Q: What chemical problem does this site on the bacterial UPF0235 protein CA12_25250 pose?

A: Acidic and basic side chains lie among small nonpolar residues and exposed backbone, so an antibody Fv must cover the nonpolar parts while accommodating both kinds of charge. All structures and binding effects here are computed, not measured.

Q: The target sequence is: MTAAPAATLTVKVVPGASRSAVVGWLGEALKVRVAAPPERGKANAAVLALLAEALGVPQQAVTLAAGPTSPRKTIRVEGLSNTEVRRRLGG

The starting Fv is: VH: EVQLVESGGGLVQPGKSLKLSCEASGFDIDGSYFHWVRQAPGRGLESVAYINLLIDTTKYADAVKGRFTVSRDNAKNLLFLQMNILKSEDTAMYYCARLRSDSGYWGQGTMVTVSS VL: DIQMTQSPSSLPASLGDRVTINCQASQDVKFGVNWYQQKPGKAPKLLIYYTNRLADGVPSRFSGSGSGRDSSFTISSLESEDIGSYYCQQYDSEHATFGPGTKLEIK

Folding the sequences together gives this model.
């Protein structure tokens, strides 16, 4: 018997882009751009939406664990292991 | 309003090729992922191809791997399914679909018949 | 990877009946099960997501339940517009998998 898998993911965010995109891995962090104004609530929501889309998981499975006001954020992903998250995002 | 419209189906002989198109409207395709889902007459639904345009990945069902290829034209908001070396078992209605956990947008489908 | 099964494969029923369709996955599904309705000649339509939530505009006579590998879909009182085929689907966008379907017919 195992607990439901969950993962954590560090992202580096570049706000104010024309389109949201996953840029790629920079070491252990995933670099992303978001098409959102720099207001912290809107940029955070854009990051979560981008990751849910890129991973192909429900929006509710992706939550902000740390860094609400930082360009370096920790994201929790329910339902996938760290290995599976890395695989889906090309790591 | 999100709409998906398939085209390019028809009657083809085994061993031949056919290219299906899916025109998306109401959103830009390059921020999303899509499926090609087929349904043989009187049969269930089978996802045959997946493309995620955010991370440039594709996946294919074993039955079509090596024969089918998904591609896109972002400027025209089009997705394509190139079907090579068609077999009678590929006969089906082909849907372009945007399947999410809490929503599903489907086109009306385009029929592909592979027959001698 | 995940195999989905459904029972029954064909379900004759009368107007007003309570109808239940069962679905089983080969593994626990992490994101729940969706239910689609396909009317003859039409594309599938999402009715239930996350196992038990109604999609927008879906009548309350439709419901879903389940846990682990097992889920079910219920129509509390069958109406003539409900004829068609019903498919369960485990959600994982890379590996979307549908059950084989249940054809609901008015007897």
């Amino acid at each position: 018997m195992t607990a439901a898998p969950a993962a954590t993911l560090t992202v580096k965010v570049v706000p104010g882009a024309s389109r949201s995109a996953v840029v790629g891995w920079l070491g252990e962090a995933l670099k992303v751009r978001v098409a959102a104004p720099p207001e912290r609530g809107k940029a955070n929501a854009a990051v979560l939406a981008l990751l849910a889309e890129a991973l192909g998981v429900p929006q509710q499975a992706v939550t902000l664990a740390a860094g609400p006001t930082s360009p370096r954020k920790t994201i929790r992903v329910e339902g996938l292991s760290n290995t599976e998250v890395r695989r889906r995002l090309g790591g | 309003e999100v709409q998906l419209v398939e085209s390019g189906g028809g009657l083809v002989q085994p061993g031949k090729s056919l290219k299906l198109s899916c025109e998306a409207s109401g959103f830009d395709i390059d921020g999303s992922y899509f499926h090609w889902v087929r349904q043989a007459p009187g049969r269930g639904l089978e996802s045959v191809a997946y493309i995620n345009l955010l991370i440039d990945t594709t996946k294919y069902a074993d039955a079509v791997k090596g024969r089918f290829t998904v591609s896109r034209d972002n400027a025209k908001n089009l997705l394509f399914l190139q079907m090579n070396i068609l077999k009678s078992e590929d006969t089906a209605m082909y849907y372009c679909a945007r399947l999410r956990s809490d929503s599903g947008y489907w086109g009306q489908g385009t029929m592909v018949t592979v027959s001698s | 990877d995940i195999q989905m099964t459904q029972s029954p494969s064909s379900l004759p029923a009368s107007l007003g009946d309570r109808v239940t369709i069962n679905c089983q996955a080969s593994q626990d599904v992490k994101f729940g099960v969706n239910w689609y309705q396909q009317k003859p000649g039409k594309a599938p339509k999402l009715l239930i997501y996350y196992t038990n939530r109604l999609a927008d505009g879906v009548p309350s006579r439709f419901s879903g339940s389940g846990s682990g590998r097992d889920s079910s879909f219920t129509i509390s009182s069958l109406e003539s517009e409900d004829i068609g085929s019903y498919y369960c689907q485990q959600y994982d966008s890379e590996h979307a998998t549908f059950g084989p379907g249940t054809k609901l017919e008015i007897k």

How are residues named?

A: H: and L: mark the binder's heavy and light chains, each numbered sequentially. Unprefixed residues belong to the target.

Q: What does the replacement H:Y33D do?

A: This CDR-H1 tyrosine packs against E53 and G56, with a backbone hydrogen bond to E53. The variant is strongly disfavored by the calculation. No reliable pose emerges, perhaps because aspartate puts negative charge beside E53.

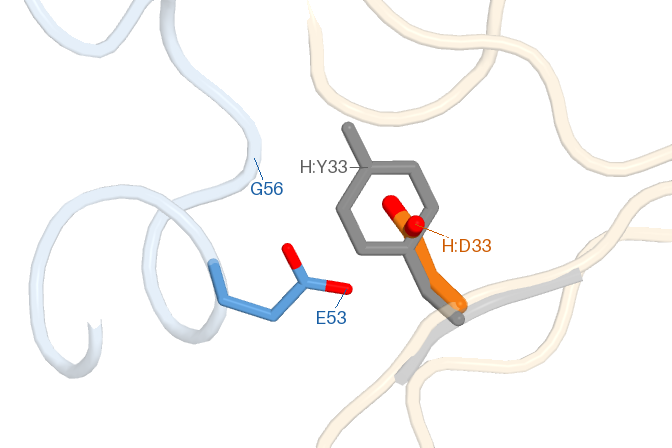
H:Y33D near E53 and G56, overlaid on the earlier pose, with the old side chain gray, the new one orange and target residues blue. Only one of the repeated predictions is pictured each time, with dashes for its possible hydrogen bonds; a bond that most other predictions lack is treated as absent in the text.

Q: What about H:R100H, in CDR-H3?

A: The arginine forms a salt bridge with E53. The predicted effect is positive, making this the best design so far. Histidine holds no persistent contact, but the pose shifts: H:Y33 packs against L55, and H:N52 trades backbone hydrogen bonds with E53 and A54 for one with R88. The gain may come from this repositioning.

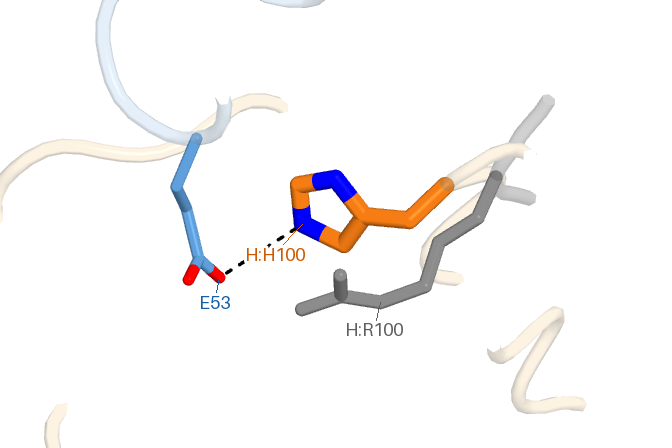
H:R100H beside E53.

Q: With that histidine kept, how does L:E94Q fare?

A: The CDR-L3 glutamate lies against R88 and pairs with R87, though it is also near the acidic E84. The calculation strongly disfavors the replacement. Glutamine only grazes R87, and the distant salt bridge between H:D28 and R19 disappears. Attraction to the arginines probably outweighs repulsion from E84.

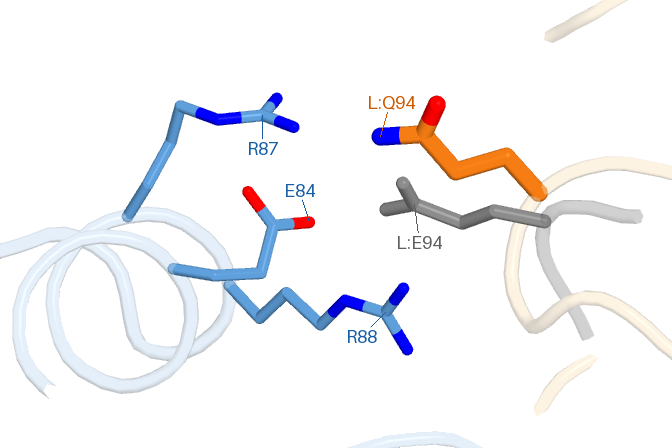
L:E94Q with E84, R87 and R88.

Q: And H:I55V?

A: In the current pose, this CDR-H2 isoleucine rests on R88. The predicted effect is neutral, so isoleucine stays. Valine brushes R87 through G90, suggesting that the extra carbon contributes little.

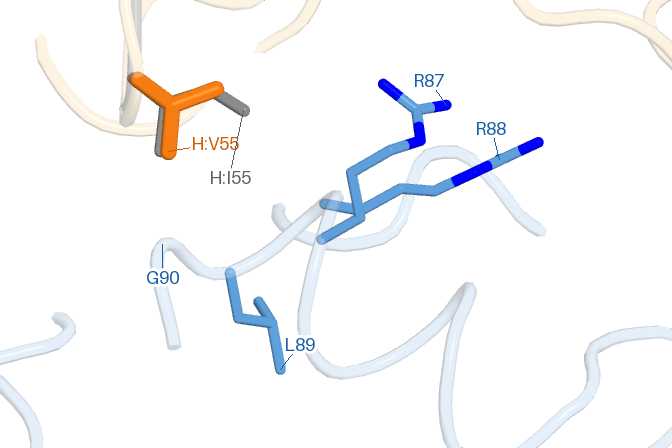
H:I55V near R87, R88, L89 and G90.

Q: What happens with L:F31Y, in CDR-L1?

A: Phenylalanine covers V57, P58, A61, G79 and L80. The predicted effect is negative. Tyrosine hydrogen-bonds to the E78 backbone but loses L80, while L:K30 approaches the like-charged R88. The new bond may not repay the cost of placing a hydroxyl on this nonpolar patch.

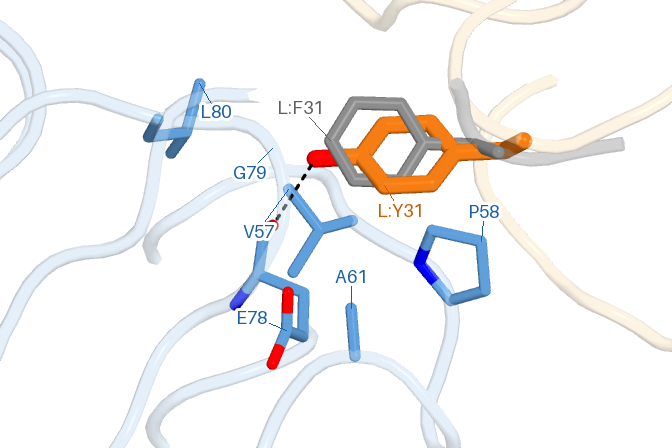
L:F31Y among V57, P58, A61, E78, G79 and L80.

Q: How about H:L54V, in CDR-H2?

A: Leucine packs against V22 and L89. The calculation has no real preference, and leucine remains. Valine sits on E53 and A54, and H:N52 regains its bonds to their backbone, while other contacts fade. These gains and losses seem to cancel.

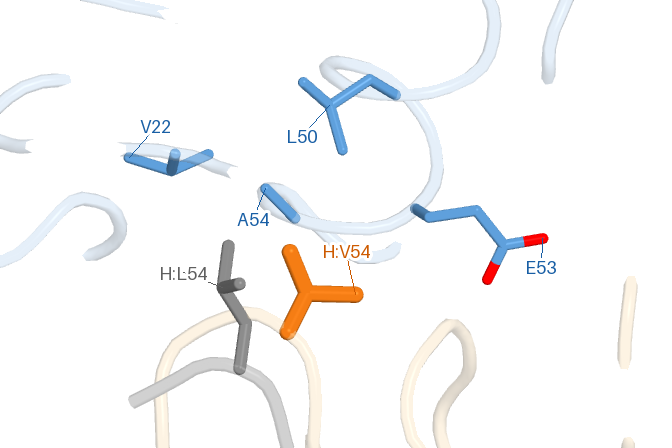
H:L54V near V22, L50, E53 and A54, with the old binder overlaid on the new pose.

Q: And H:L54M?

A: It replaces the same leucine on V22 and L89, and is disfavored by the calculation. Methionine keeps both partners, so the contacts explain little. Its flexible, unbranched chain may cost more to hold in place.

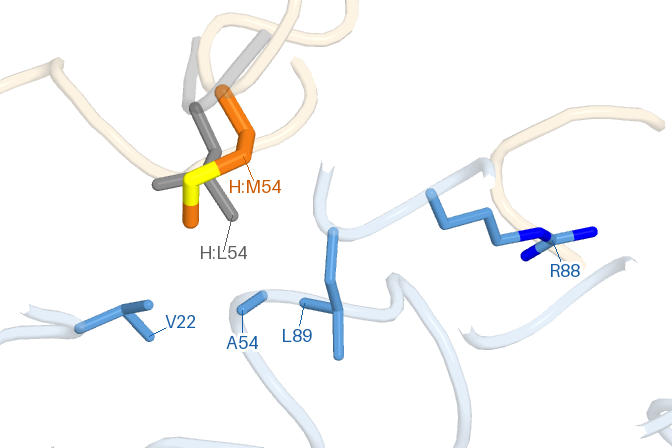
H:L54M near V22, A54, R88 and L89.

Q: What does H:N52D do?

A: This CDR-H2 asparagine hydrogen-bonds to the R88 backbone. The predicted effect is strongly negative. The variant has no dependable pose, plausibly because aspartate cannot donate a hydrogen bond to a backbone carbonyl as the amide can.

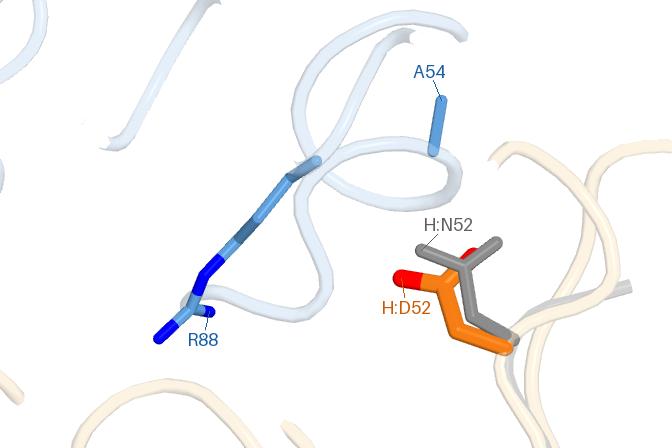
H:N52D near A54 and R88, overlaid on the earlier pose.

Q: What about H:Y33S?

A: Here the tyrosine lies against L55 and G56. Serine is favored by the calculation and joins H:R100H in the best design so far. It hydrogen-bonds to E53 through both backbone and side chain. H:N52 returns from R88 to the E53 and A54 backbone, and H:L54 reaches L50. A small neutral donor apparently suits E53, which suggests that aspartate's problem is charge rather than size.

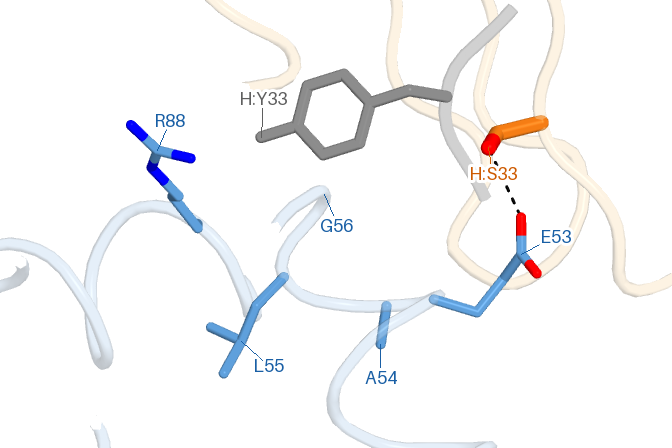
H:Y33S with E53, A54, L55, G56 and R88.

Q: On that design, what does H:S101D change?

A: This CDR-H3 serine hydrogen-bonds to the Q59 backbone. The prediction barely moves, so serine stays. Aspartate also bonds there and adds packing on P58 and Q59, perhaps offset by the cost of partly burying a charge.

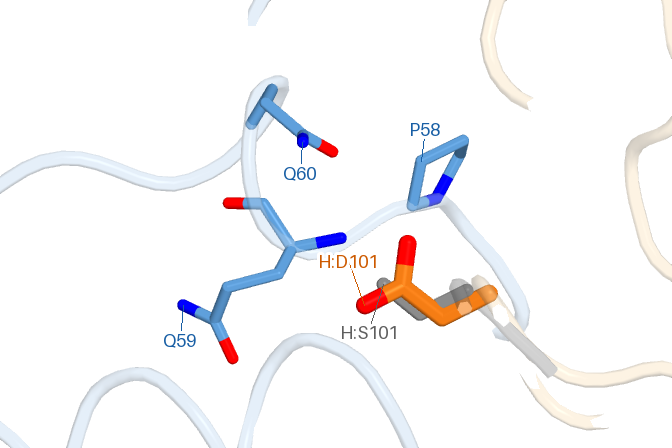
H:S101D near P58, Q59 and Q60.

Q: And H:L54I?

A: Leucine now touches V22, L50, E53 and A54. The replacement is neither favored nor disfavored, and is not kept. Isoleucine meets the same residues. Together with the valine result, this suggests that branched aliphatic side chains are interchangeable here.

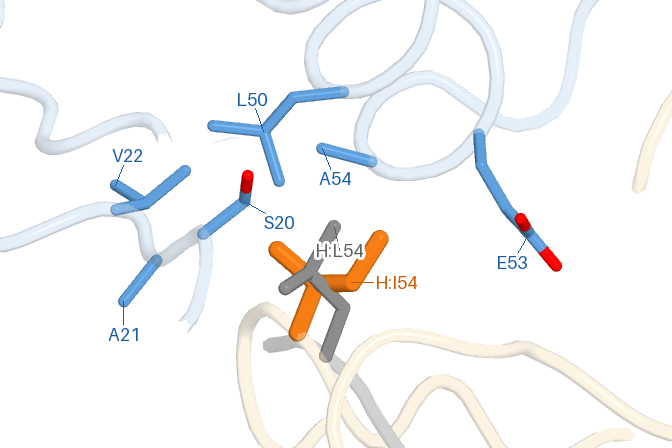
H:L54I with S20, A21, V22, L50, E53 and A54.

Q: How does L:F31Y fare with H:S33 present?

A: Phenylalanine still spans V57, P58, A61, G79 and L80. The calculation again disfavors tyrosine. It gains the E78 backbone bond and loses L80 as before, and H:S101 lets go of Q59. The repeat supports a preference for a purely nonpolar ring.

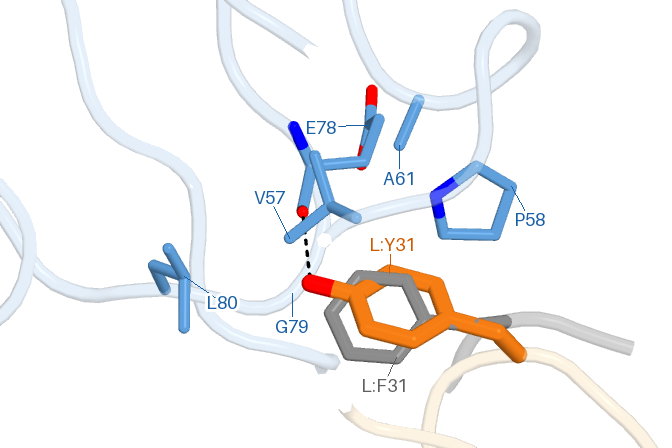
L:F31Y against V57, P58, A61, E78, G79 and L80.

Q: What about H:D30Y, in CDR-H1?

A: The aspartate, paired with R19 in the starting design, now only skims it. The predicted effect is strongly negative. Tyrosine packs against R19, but H:H100 loses the contacts it has acquired with A52 and E53. Negative charge near R19 may matter even without close contact, or the ring may disturb the loops.

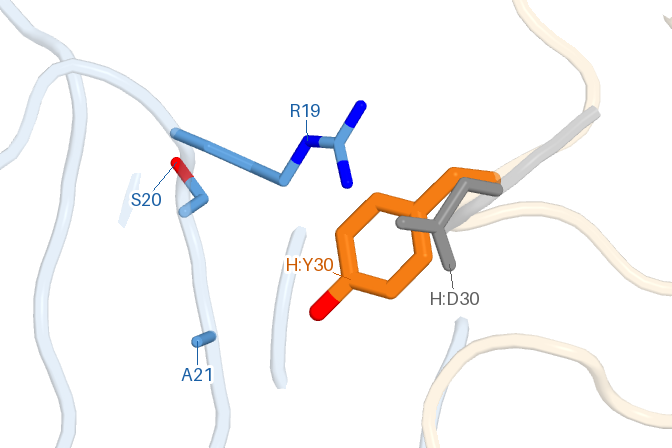
H:D30Y near R19, S20 and A21.

Q: And H:Y50W?

A: This tyrosine, at the base of CDR-H2, lightly touches E53 and G56. The variant is disfavored by the calculation. Tryptophan finds no lasting target contact. The cause is unclear, though its larger ring may fit poorly among neighboring binder residues.

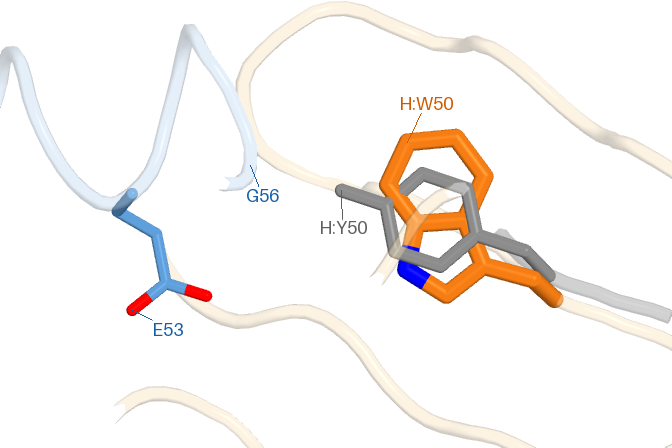
H:Y50W near E53 and G56.

Q: What does L:Y91I do, in CDR-L3?

A: The tyrosine makes only glancing contact with G56 and P58. The predicted effect is negative. Isoleucine touches them just as lightly, but the bond from H:S101 to Q59 is lost. The ring may help support neighboring CDR-H3.

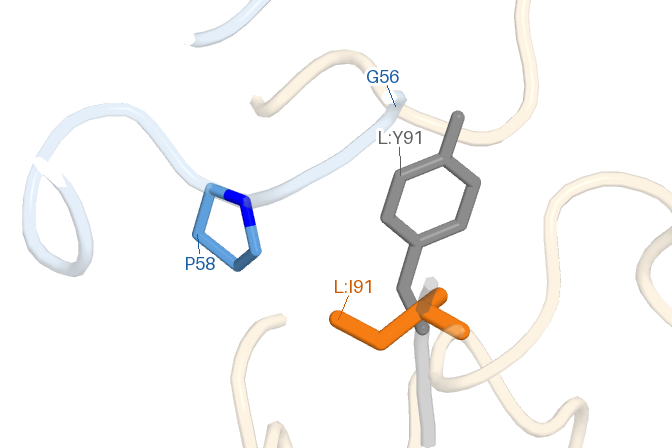
L:Y91I near G56 and P58.

Q: How about L:H95R?

A: This CDR-L3 histidine has no stable target contact. The predicted effect is negligible, so histidine remains. Arginine finds no partner either. Elsewhere, new hydrogen bonds to G56 and R88 appear to balance lost contacts with A52, E53 and Q59.

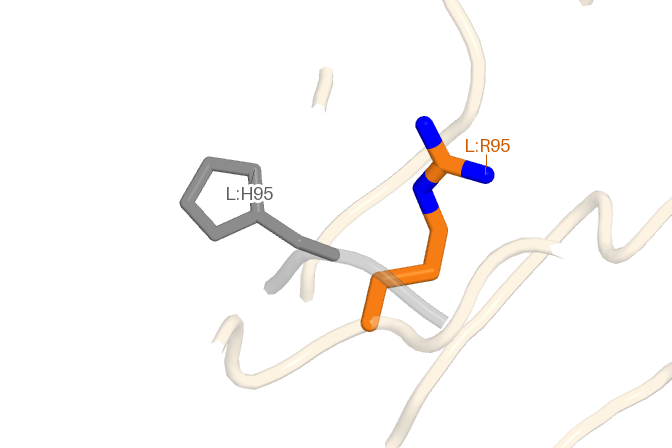
L:H95R, with the old binder overlaid on the new pose and no target residue close enough to draw.

Q: And H:R98K, in CDR-H3?

A: The arginine forms a salt bridge with E53. The calculation disfavors lysine. The bridge survives, but H:H100 loses A52 and H:S101 loses Q59. Arginine's broad guanidinium group may organize the loop in a way that charge alone cannot.

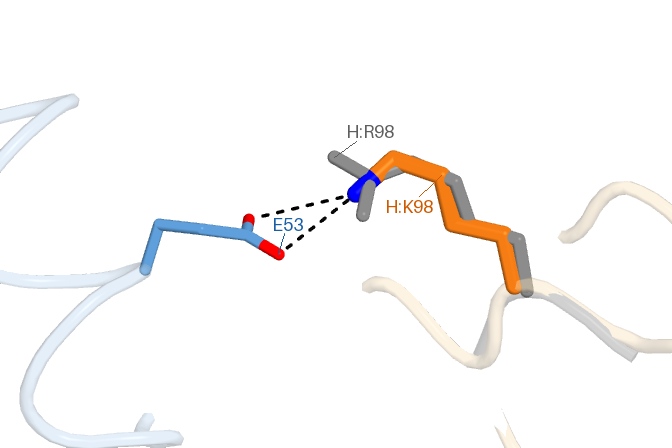
H:R98K beside E53.

Q: Which design is best overall?

A: The one carrying H:R100H and H:Y33S, which is strongly favored over the start and has a confidently modelled interface.

Its sequence is: VH: EVQLVESGGGLVQPGKSLKLSCEASGFDIDGSSFHWVRQAPGRGLESVAYINLLIDTTKYADAVKGRFTVSRDNAKNLLFLQMNILKSEDTAMYYCARLHSDSGYWGQGTMVTVSS VL: DIQMTQSPSSLPASLGDRVTINCQASQDVKFGVNWYQQKPGKAPKLLIYYTNRLADGVPSRFSGSGSGRDSSFTISSLESEDIGSYYCQQYDSEHATFGPGTKLEIK

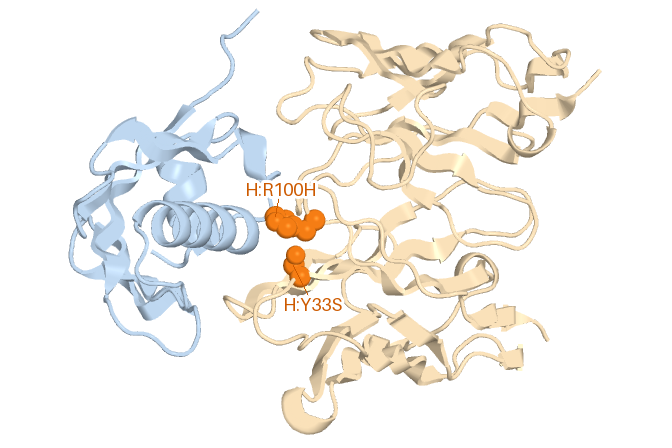
The final complex, with the target pale blue, the binder pale orange and the changed side chains as orange spheres.

Q: What does this target want from a binder?

A: Around E53 and A54, the predictions favor neutral hydrogen-bond donors, serine at H:33 and asparagine at H:52. Arginine at H:98 supplies the salt bridge to E53, and histidine is preferred to another arginine at H:100. They also favor acidic residues facing the target's arginines: glutamate at L:94 for R87 and R88, and aspartate at H:30 near R19. H:D28 and L:D92 form salt bridges with R19 and R88 too, though neither is varied.

For nonpolar contact, the predictions favor phenylalanine at L:31 over the patch around V57, P58 and L80, and a branched aliphatic residue at H:54. The tyrosines at H:50 and L:91 are worth keeping despite their slight contact. The calculation argues against aspartate at H:33 or H:52, removing the charge at L:94, tyrosine at H:30 or L:31, methionine at H:54 and lysine at H:98.